# A helical minibinder on the C2 domain of TPTE2

The binder covers a patch on the C2 tensin-type domain of human TPTE2 where strands and short helices present a cluster of aromatic side chains, bordered by acidic residues and lysines. It is a 69-residue minibinder that meets this surface mainly through its second and third helices.

Target sequence: RRILFIKRFIIYSIRGDVCDLKVQVVMEKKVVFSSTSLGNCSILHDIETDKILINVYDGPPLYDDVKVQFFSSNLPKYYDNCPFFFWFNTSFIQNNRLCLPRNELDNPHKQKAWKIYPPEFAVEILFGEK

Starting binder: PSEKDIQLIEGVLEVASVIDLFASGKISKKEAQRRYRKYRAKLDNFGDSPLKEIVLKLFKILRVFIVNN

The two are predicted to dock like this:
């Protein structure tokens, strides 16, 4: 069992609009981290490079299968489920880094998601061992 | 057994097939891990059940063969 801590999320090539992107991390069917809680993280929208940087403070220890799911309020109401998510296993992580391109992300509305997210869209996670 | 029960068991067979392909050198470790993530995500399409809990335990055992070490 490899224990890792999320230090930073980087969301690449998000559309030029201001995006109200929220993240939750789920482990053992429980939300162990939410970006909506005050003091959990800082969020920087780098409009010039079309990136969102989420720096995580004192994140929980993660192990085994972990789900990361993203939410946005900028989407139509019928799309109020998570627009994309993914699973990873902490033992699969090399160099304390995971980067998933658009085609490796999961979502319940894939065809509509590709109209919103460009081909260069990707999610990166930087980990620490604490 | 229901069609959903059969689909849950087929997920275990899919992961076992990934391990076979990886062990025989036909796919890389990175590709095996990518396929595991996709099959793990598909389990979200099923409601909680005793069979799903068994399948989740089997996934935990099987993924040991594709860890990065």
């Amino acid at each position: 069992r490899r224990i890792l801590f999320i230090k930073r999320f980087i969301i690449y090539s998000i559309r030029g609009d201001v995006c109200d992107l929220k993240v939750q991390v789920v482990m053992e069917k429980k939300v162990v981290f939410s970006s909506t809680s005050l003091g959990n993280c800082s969020i920087l929208h780098d409009i010039e490079t079309d990136k969102i940087l989420i720096n995580v403070y004192d994140g929980p220890p993660l192990y085994d299968d972990v789900k990361v799911q993203f939410f946005s309020s900028n989407l139509p109401k019928y799309y109020d489920n998570c627009p994309f998510f993914f699973w990873f296993n902490t033992s699969f992580i090399q160099n304390n880094r995971l980067c998933l391109p658009r085609n490796e992300l999961d979502n319940p509305h894939k065809q509509k998601a590709w109209k919103i997210y460009p081909p260069e869209f990707a999610v990166e996670i930087l980990f620490g061992e604490k | 057994p229901s069609e959903k029960d059969i689909q849950l068991i087929e997920g275990v067979l899919e992961v076992a097939s990934v391990i076979d392909l990886f062990a025989s050198g036909k796919i890389s470790k990175k590709e095996a891990q990518r396929r595991y993530r996709k099959y793990r995500a598909k389990l979200d399409n099923f409601g909680d059940s005793p069979l799903k809990e068994i399948v989740l335990k089997l996934f935990k055992i099987l993924r040991v063969f594709i860890v990065n070490n």

All structures and outcomes here are computed by a prediction model rather than measured, and real binding may differ. Each trial makes replacements in the template, the best design up to that point.

## The charged rim and the aromatic centre

Trial 1, K60E in helix 3, leaves predicted binding about the same, and the template stands. Lys60 sits near the target's like-charged Arg1, while Glu60 finds no lasting partner. That repulsion apparently costs little.

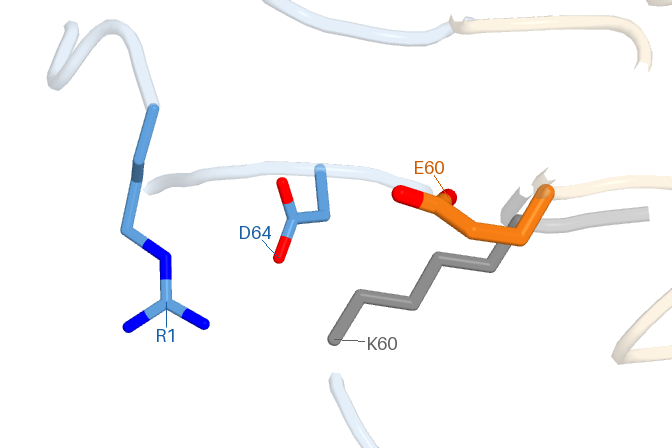
K60E with target Arg1 and Asp64, showing the old side chain in gray, the new one in orange and target residues in blue. In every panel, a dashed line is a polar contact in that particular model; the text follows the consensus of the predictions, so the two can differ.

Trial 2, K38Y+D44I in helix 2, is predicted to diminish binding sharply and is dropped. Lys38 normally pairs with target Asp106 and hydrogen-bonds to the backbone of Glu104 and Leu105, while Asp44 engages target Lys67 and Trp87. Neither new side chain can form a salt bridge, and the model cannot place the binder reliably, though either replacement could be responsible.

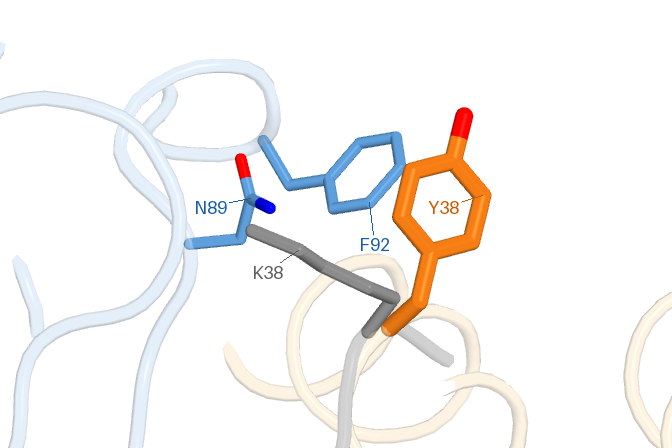
K38Y with target Asn89 and Phe92, the old binder superimposed on the new pose.

Trial 3, R63Y in helix 3, makes no appreciable difference to predicted binding and is not kept. Arg63 forms salt bridges with target Asp64 and Asp65; the tyrosine instead hydrogen-bonds to Asp64 and rests against target Asn89 and Phe92. Packing may compensate for the lost charge pairing.

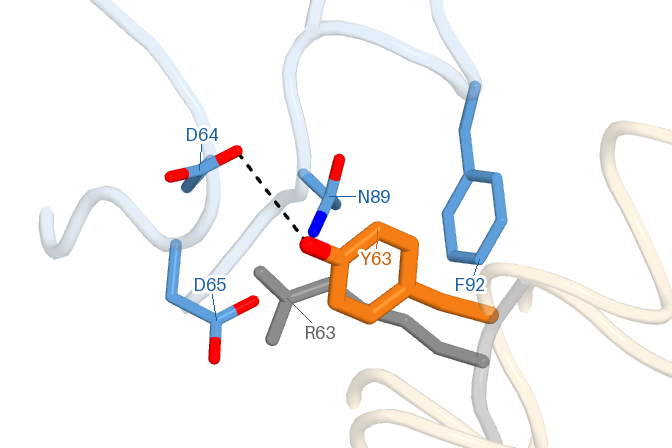
R63Y with target Asp64, Asp65, Asn89 and Phe92.

With R40W in helix 2, trial 4 is about as likely to bind as the template, by the model, and is set aside. Tryptophan covers target Asp65 and Trp87 as arginine does, but without the salt bridge to Asp65, suggesting that coverage is enough here.

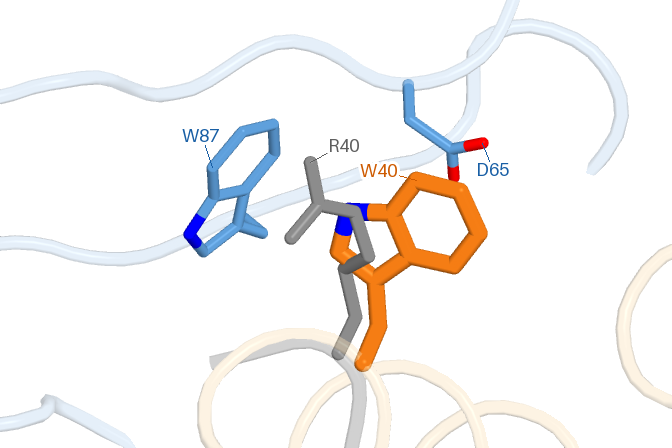
R40W with target Asp65 and Trp87.

Trial 5, K38N+A41W, is less likely to bind, by the model, and is discarded. Ala41 on helix 2 only grazes target Phe85, Trp87 and Asp106, so tryptophan may be too large, while Asn38 gives up the charge that pairs with Asp106. The resulting pose is too uncertain to confirm either explanation.

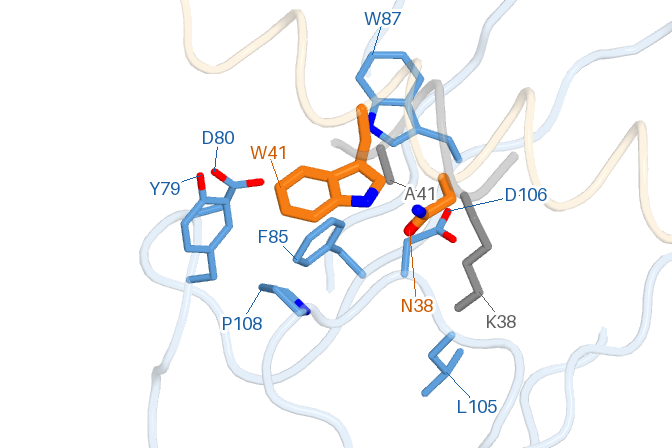
K38N+A41W with target Tyr79, Asp80, Phe85, Trp87, Leu105, Asp106 and Pro108.

In trial 6, R34Y+K38D in helix 2, predicted binding holds level and the template stays. Tyr34 lies against target Glu104 as Arg34 does. Asp38 loses the lysine's bonds and brings a negative charge near target Asp106, so Lys38 appears dispensable, at least alongside Tyr34.

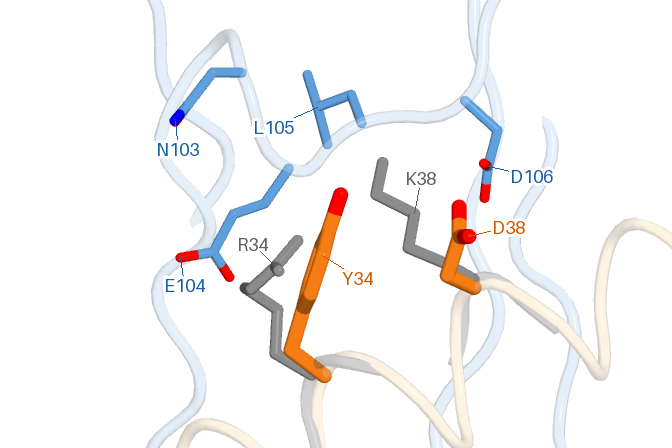
R34Y+K38D with target Asn103, Glu104, Leu105 and Asp106.

## Around target Phe92 and the helices facing it

Trial 7, Q33I+R63K, is far less likely to bind, by the model, and goes no further. In the template, Gln33 on helix 2 touches target Phe92, and Arg63 bridges target Asp64 and Asp65. Lysine keeps the charge but has less reach and fewer hydrogen-bond donors. That may matter, but there is no dependable pose to check it against.

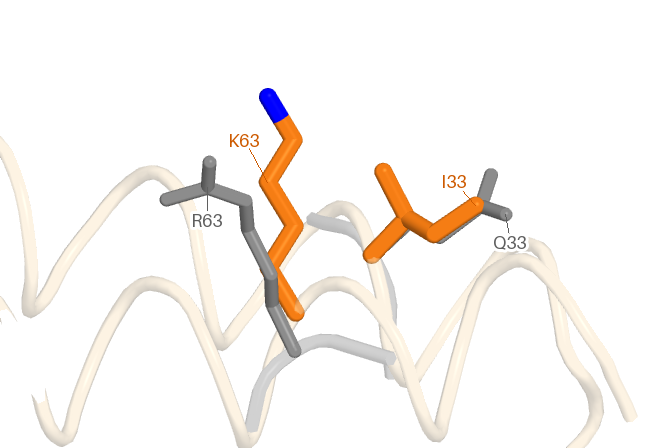
Q33I+R63K, with the old binder overlaid on the new pose and no target residue near enough to draw.

Trial 8, F59L in helix 3, is predicted to boost binding greatly and becomes the template. Neither side chain makes a persistent target contact. Elsewhere, Tyr36 gains a hydrogen bond to target Asn89, Arg63 shifts its packing from target Asp65 to Phe92, and Glu53 loses its salt bridge to target Lys29. The effect looks indirect: the smaller leucine may let the helices settle better against the target.

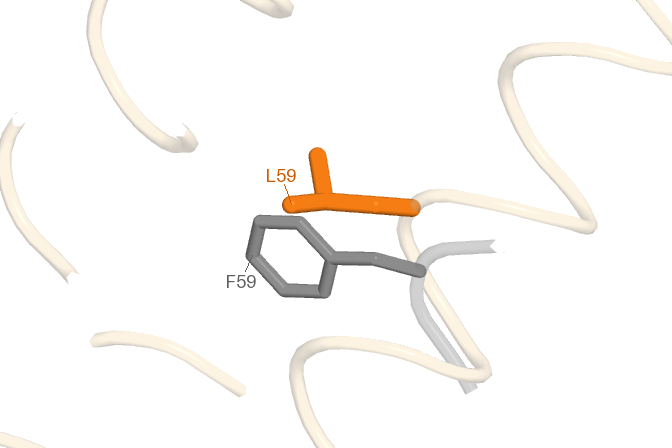
F59L, with no target residue close enough to show.

Trial 9, R63Q+F65L in helix 3, gives a slight further boost to predicted binding, and both replacements carry forward. Arg63 now rests on target Asn89 and Phe92; glutamine keeps the Phe92 contact and hydrogen-bonds to target Ser91, a plausible fit for a neutral amide. Binder residue 65 stays off the interface, but the two contributions cannot be separated.

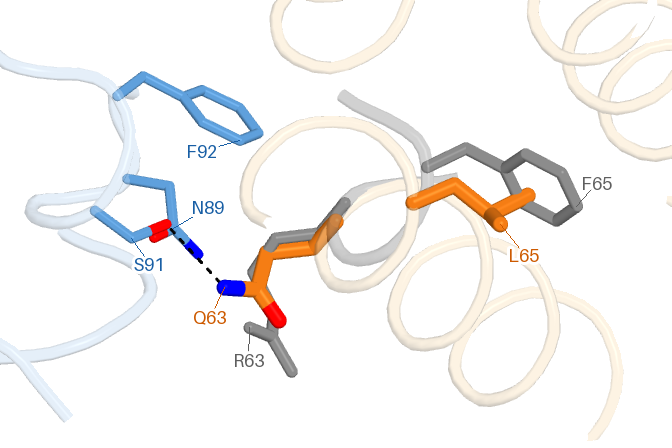
R63Q+F65L with target Asn89, Ser91 and Phe92.

Trial 10, V12I+Q33I, is neutral for predicted binding and is not adopted. Binder residue 12, in helix 1, has no stable target contact in either form. Ile33 meets target Phe92 just as Gln33 does.

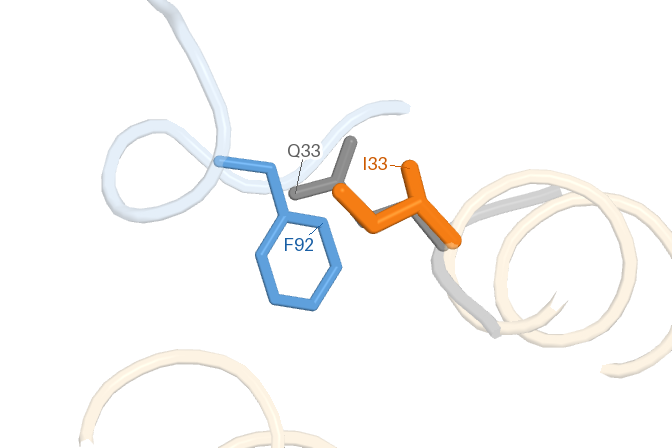
Q33I with target Phe92.

K38N+Q63L, in trial 11, is predicted to diminish binding severely, so the template is retained. Asn38 only brushes target Asp106, without the lysine's salt bridge or backbone hydrogen bond. Leu63 lies against target Asn89 and Phe92 but cannot bond to Ser91, and the binder's Tyr36 loses its bond to Asn89. Polar losses on both helices may add up.

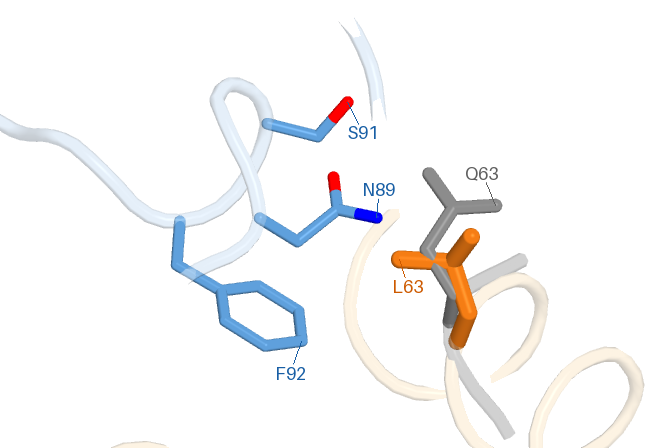
Q63L with target Asn89, Ser91 and Phe92.

Trial 12 makes Q33I alone, and neither predicted binding nor the template changes. The contact with target Phe92 persists, with no evident benefit from a more hydrophobic partner. This suggests that trial 7 suffers from Lys63 or the combination, although its template differs.

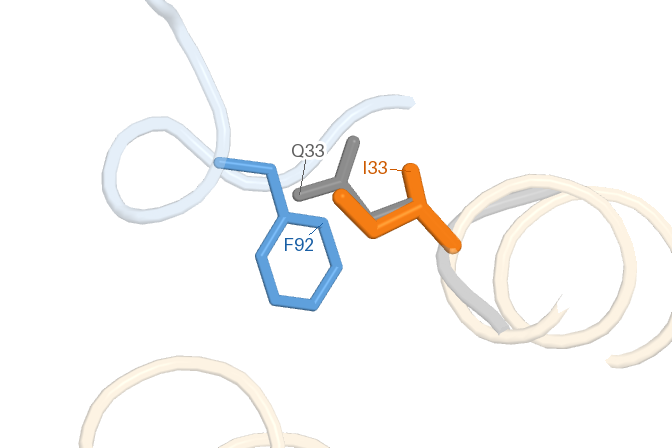
Q33I beside target Phe92.

Trial 13, R37M+D48E, is less likely to bind, by the model, and is rejected. Met37 on helix 2 keeps the arginine's packing against target Trp87 and Phe88 and adds Asn89 and Phe92, but loses the salt bridge to Glu104. The binder's Arg34 and Lys38 also let go of that glutamate. Since Glu48, in the loop, preserves the salt bridge to target Lys29, the loss around Glu104 is the likelier cause.

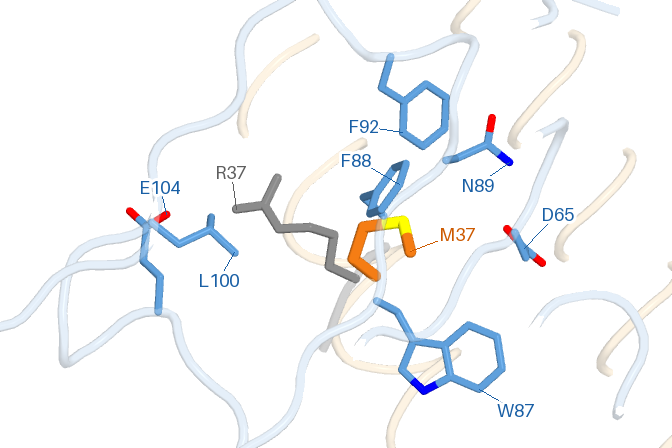
R37M with target Asp65, Trp87, Phe88, Asn89, Phe92, Leu100 and Glu104.

Trial 14, L13K+Q33I, is predicted to boost binding slightly, and the pair enters the template. Ile33 again takes over the contact with target Phe92, while neither leucine nor lysine at position 13 in helix 1 holds onto the target. Q33I alone is neutral, which points to Lys13 or the pairing, though the contacts do not explain the gain.

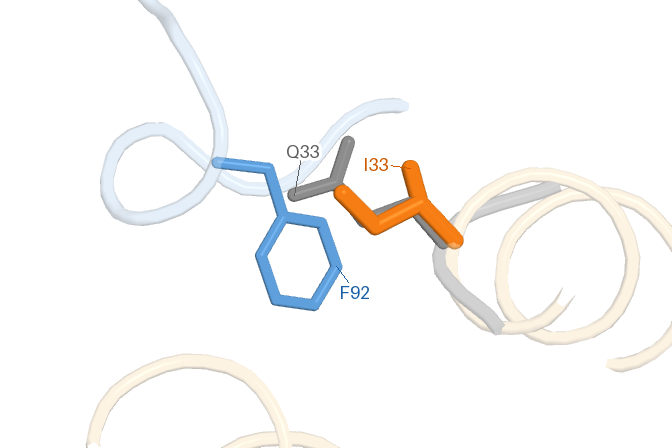
Q33I shown with target Phe92.

In trial 15, V12I+Q63E leaves the design about as likely to bind, by the model, and is not retained. Ile12 remains off the interface. Glu63 keeps touching target Phe92 and trades the hydrogen bond to Ser91 for a bond and packing with Asn89, perhaps offsetting repulsion from the target's nearby Asp64 and Asp65.

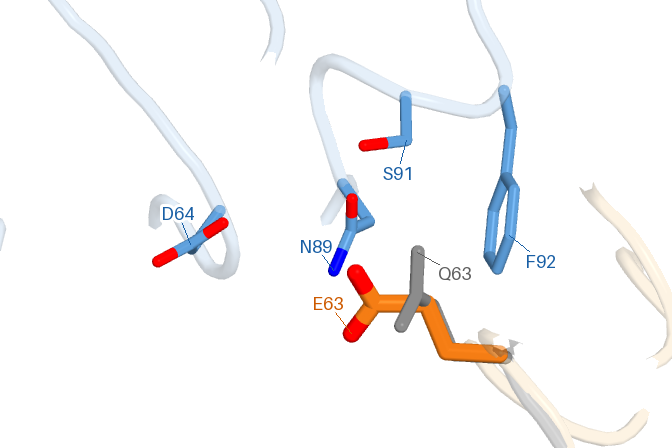
Q63E with target Asp64, Asn89, Ser91 and Phe92.

## Binder helix 2 and its neighbours

Trial 16, Y36Q+D48Y, is predicted to diminish binding greatly and is dropped. Tyr36 hydrogen-bonds to target Asp65 and Asn89 while its ring meets Phe92, a combination glutamine is unlikely to reproduce. Tyr48 also removes the charge that pairs with target Lys29. The model finds no convincing placement, and either loss could contribute.

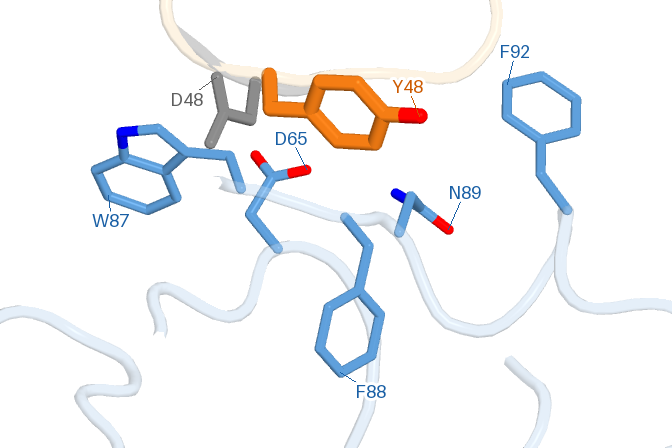
D48Y with target Asp65, Trp87, Phe88, Asn89 and Phe92, the old binder superimposed on the new pose.

Predicted binding hardly moves with V18I+Y39S in trial 17, and the template stays. Neither position, in helices 1 and 2 respectively, engages the target consistently before or after. Some packing by the binder's Arg40 and Ala41 disappears at no evident cost.

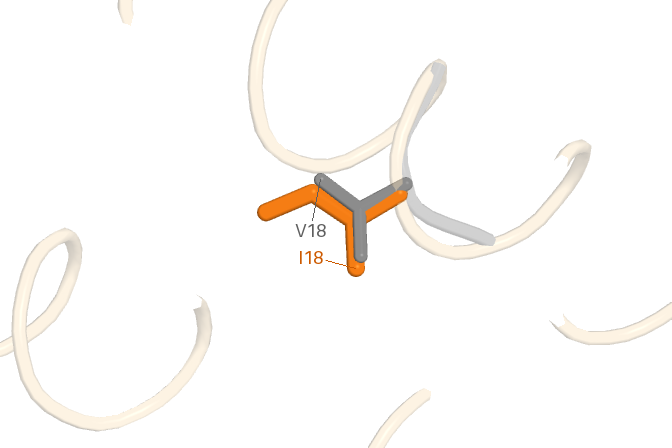
V18I, with no target residue near enough to appear.

Trial 18, A41Y+D48Y, is much less likely to bind, by the model, and is not kept. Tyr41 touches target Phe85 and Asp106 as the template's alanine does, but Arg37 loses contact with target Phe88 and Lys38 with target Glu104, as though the ring pushes helix 2 away. Tyr48 forfeits the salt bridge to target Lys29, which now lies near the binder's like-charged Lys52. Crowding and charge may both matter.

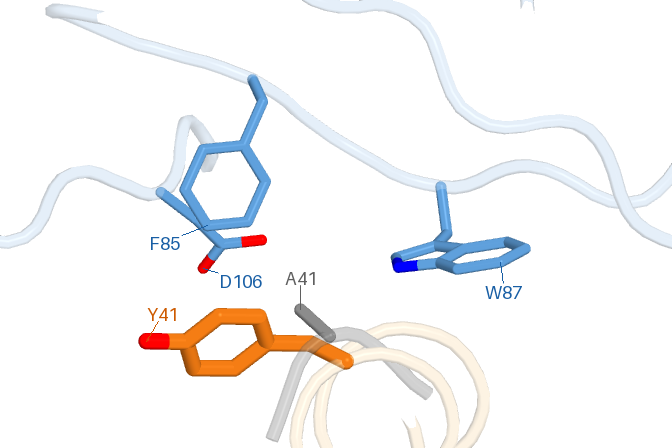
A41Y with target Phe85, Trp87 and Asp106.

## The whole interface

The best design is that of trial 14, carrying L13K+Q33I+F59L+R63Q+F65L. By the model, it is far more likely to bind than the start, and its interface is predicted with confidence.

Final binder: PSEKDIQLIEGVKEVASVIDLFASGKISKKEAIRRYRKYRAKLDNFGDSPLKEIVLKLLKILQVLIVNN

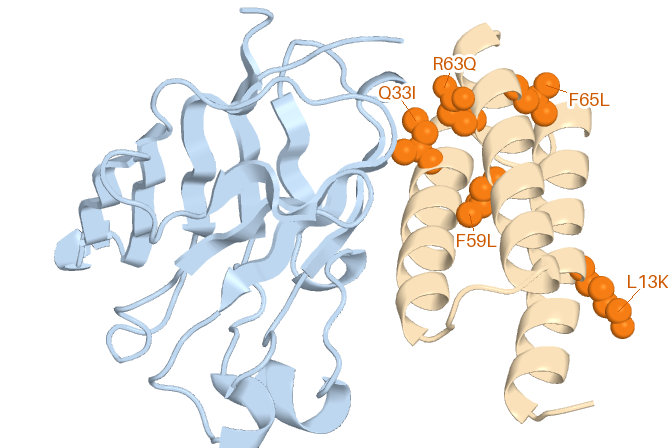
The final complex, with the target in pale blue, the binder in pale orange and side chains that differ from the start as orange spheres.

The predictions favor a binder that covers the target's aromatic centre while pairing with its polar rim. On helix 2, Tyr36 supplies a ring for target Phe92 and a hydroxyl for Asp65 and Asn89, and Arg37 lies across target Trp87 and Phe88 while pairing with Glu104. Binder position 40 covers Trp87 with either arginine or tryptophan. The acidic Asp44 and Asp48 meet target Lys67 and Lys29, and Lys38 complements target Asp106, though it is not always needed.

Target Phe92 is also surrounded by the binder's hydrophobic Ile66 and Val67, glutamine or isoleucine at 33, and residue 63, where glutamine suits and tyrosine or glutamate appears tolerated. Away from the contact surface, leucine in place of phenylalanine at binder position 59 gives the largest predicted gain.

The predictions disfavor bulky rings in place of Ala41, removing the ring at 36, removing the charge at 37, 44 or 48, and stripping polar bonds from 38 and 63 together. Lysine at 63 is also suspect. Each of these cautions comes from paired replacements, so the share of any one position remains an inference.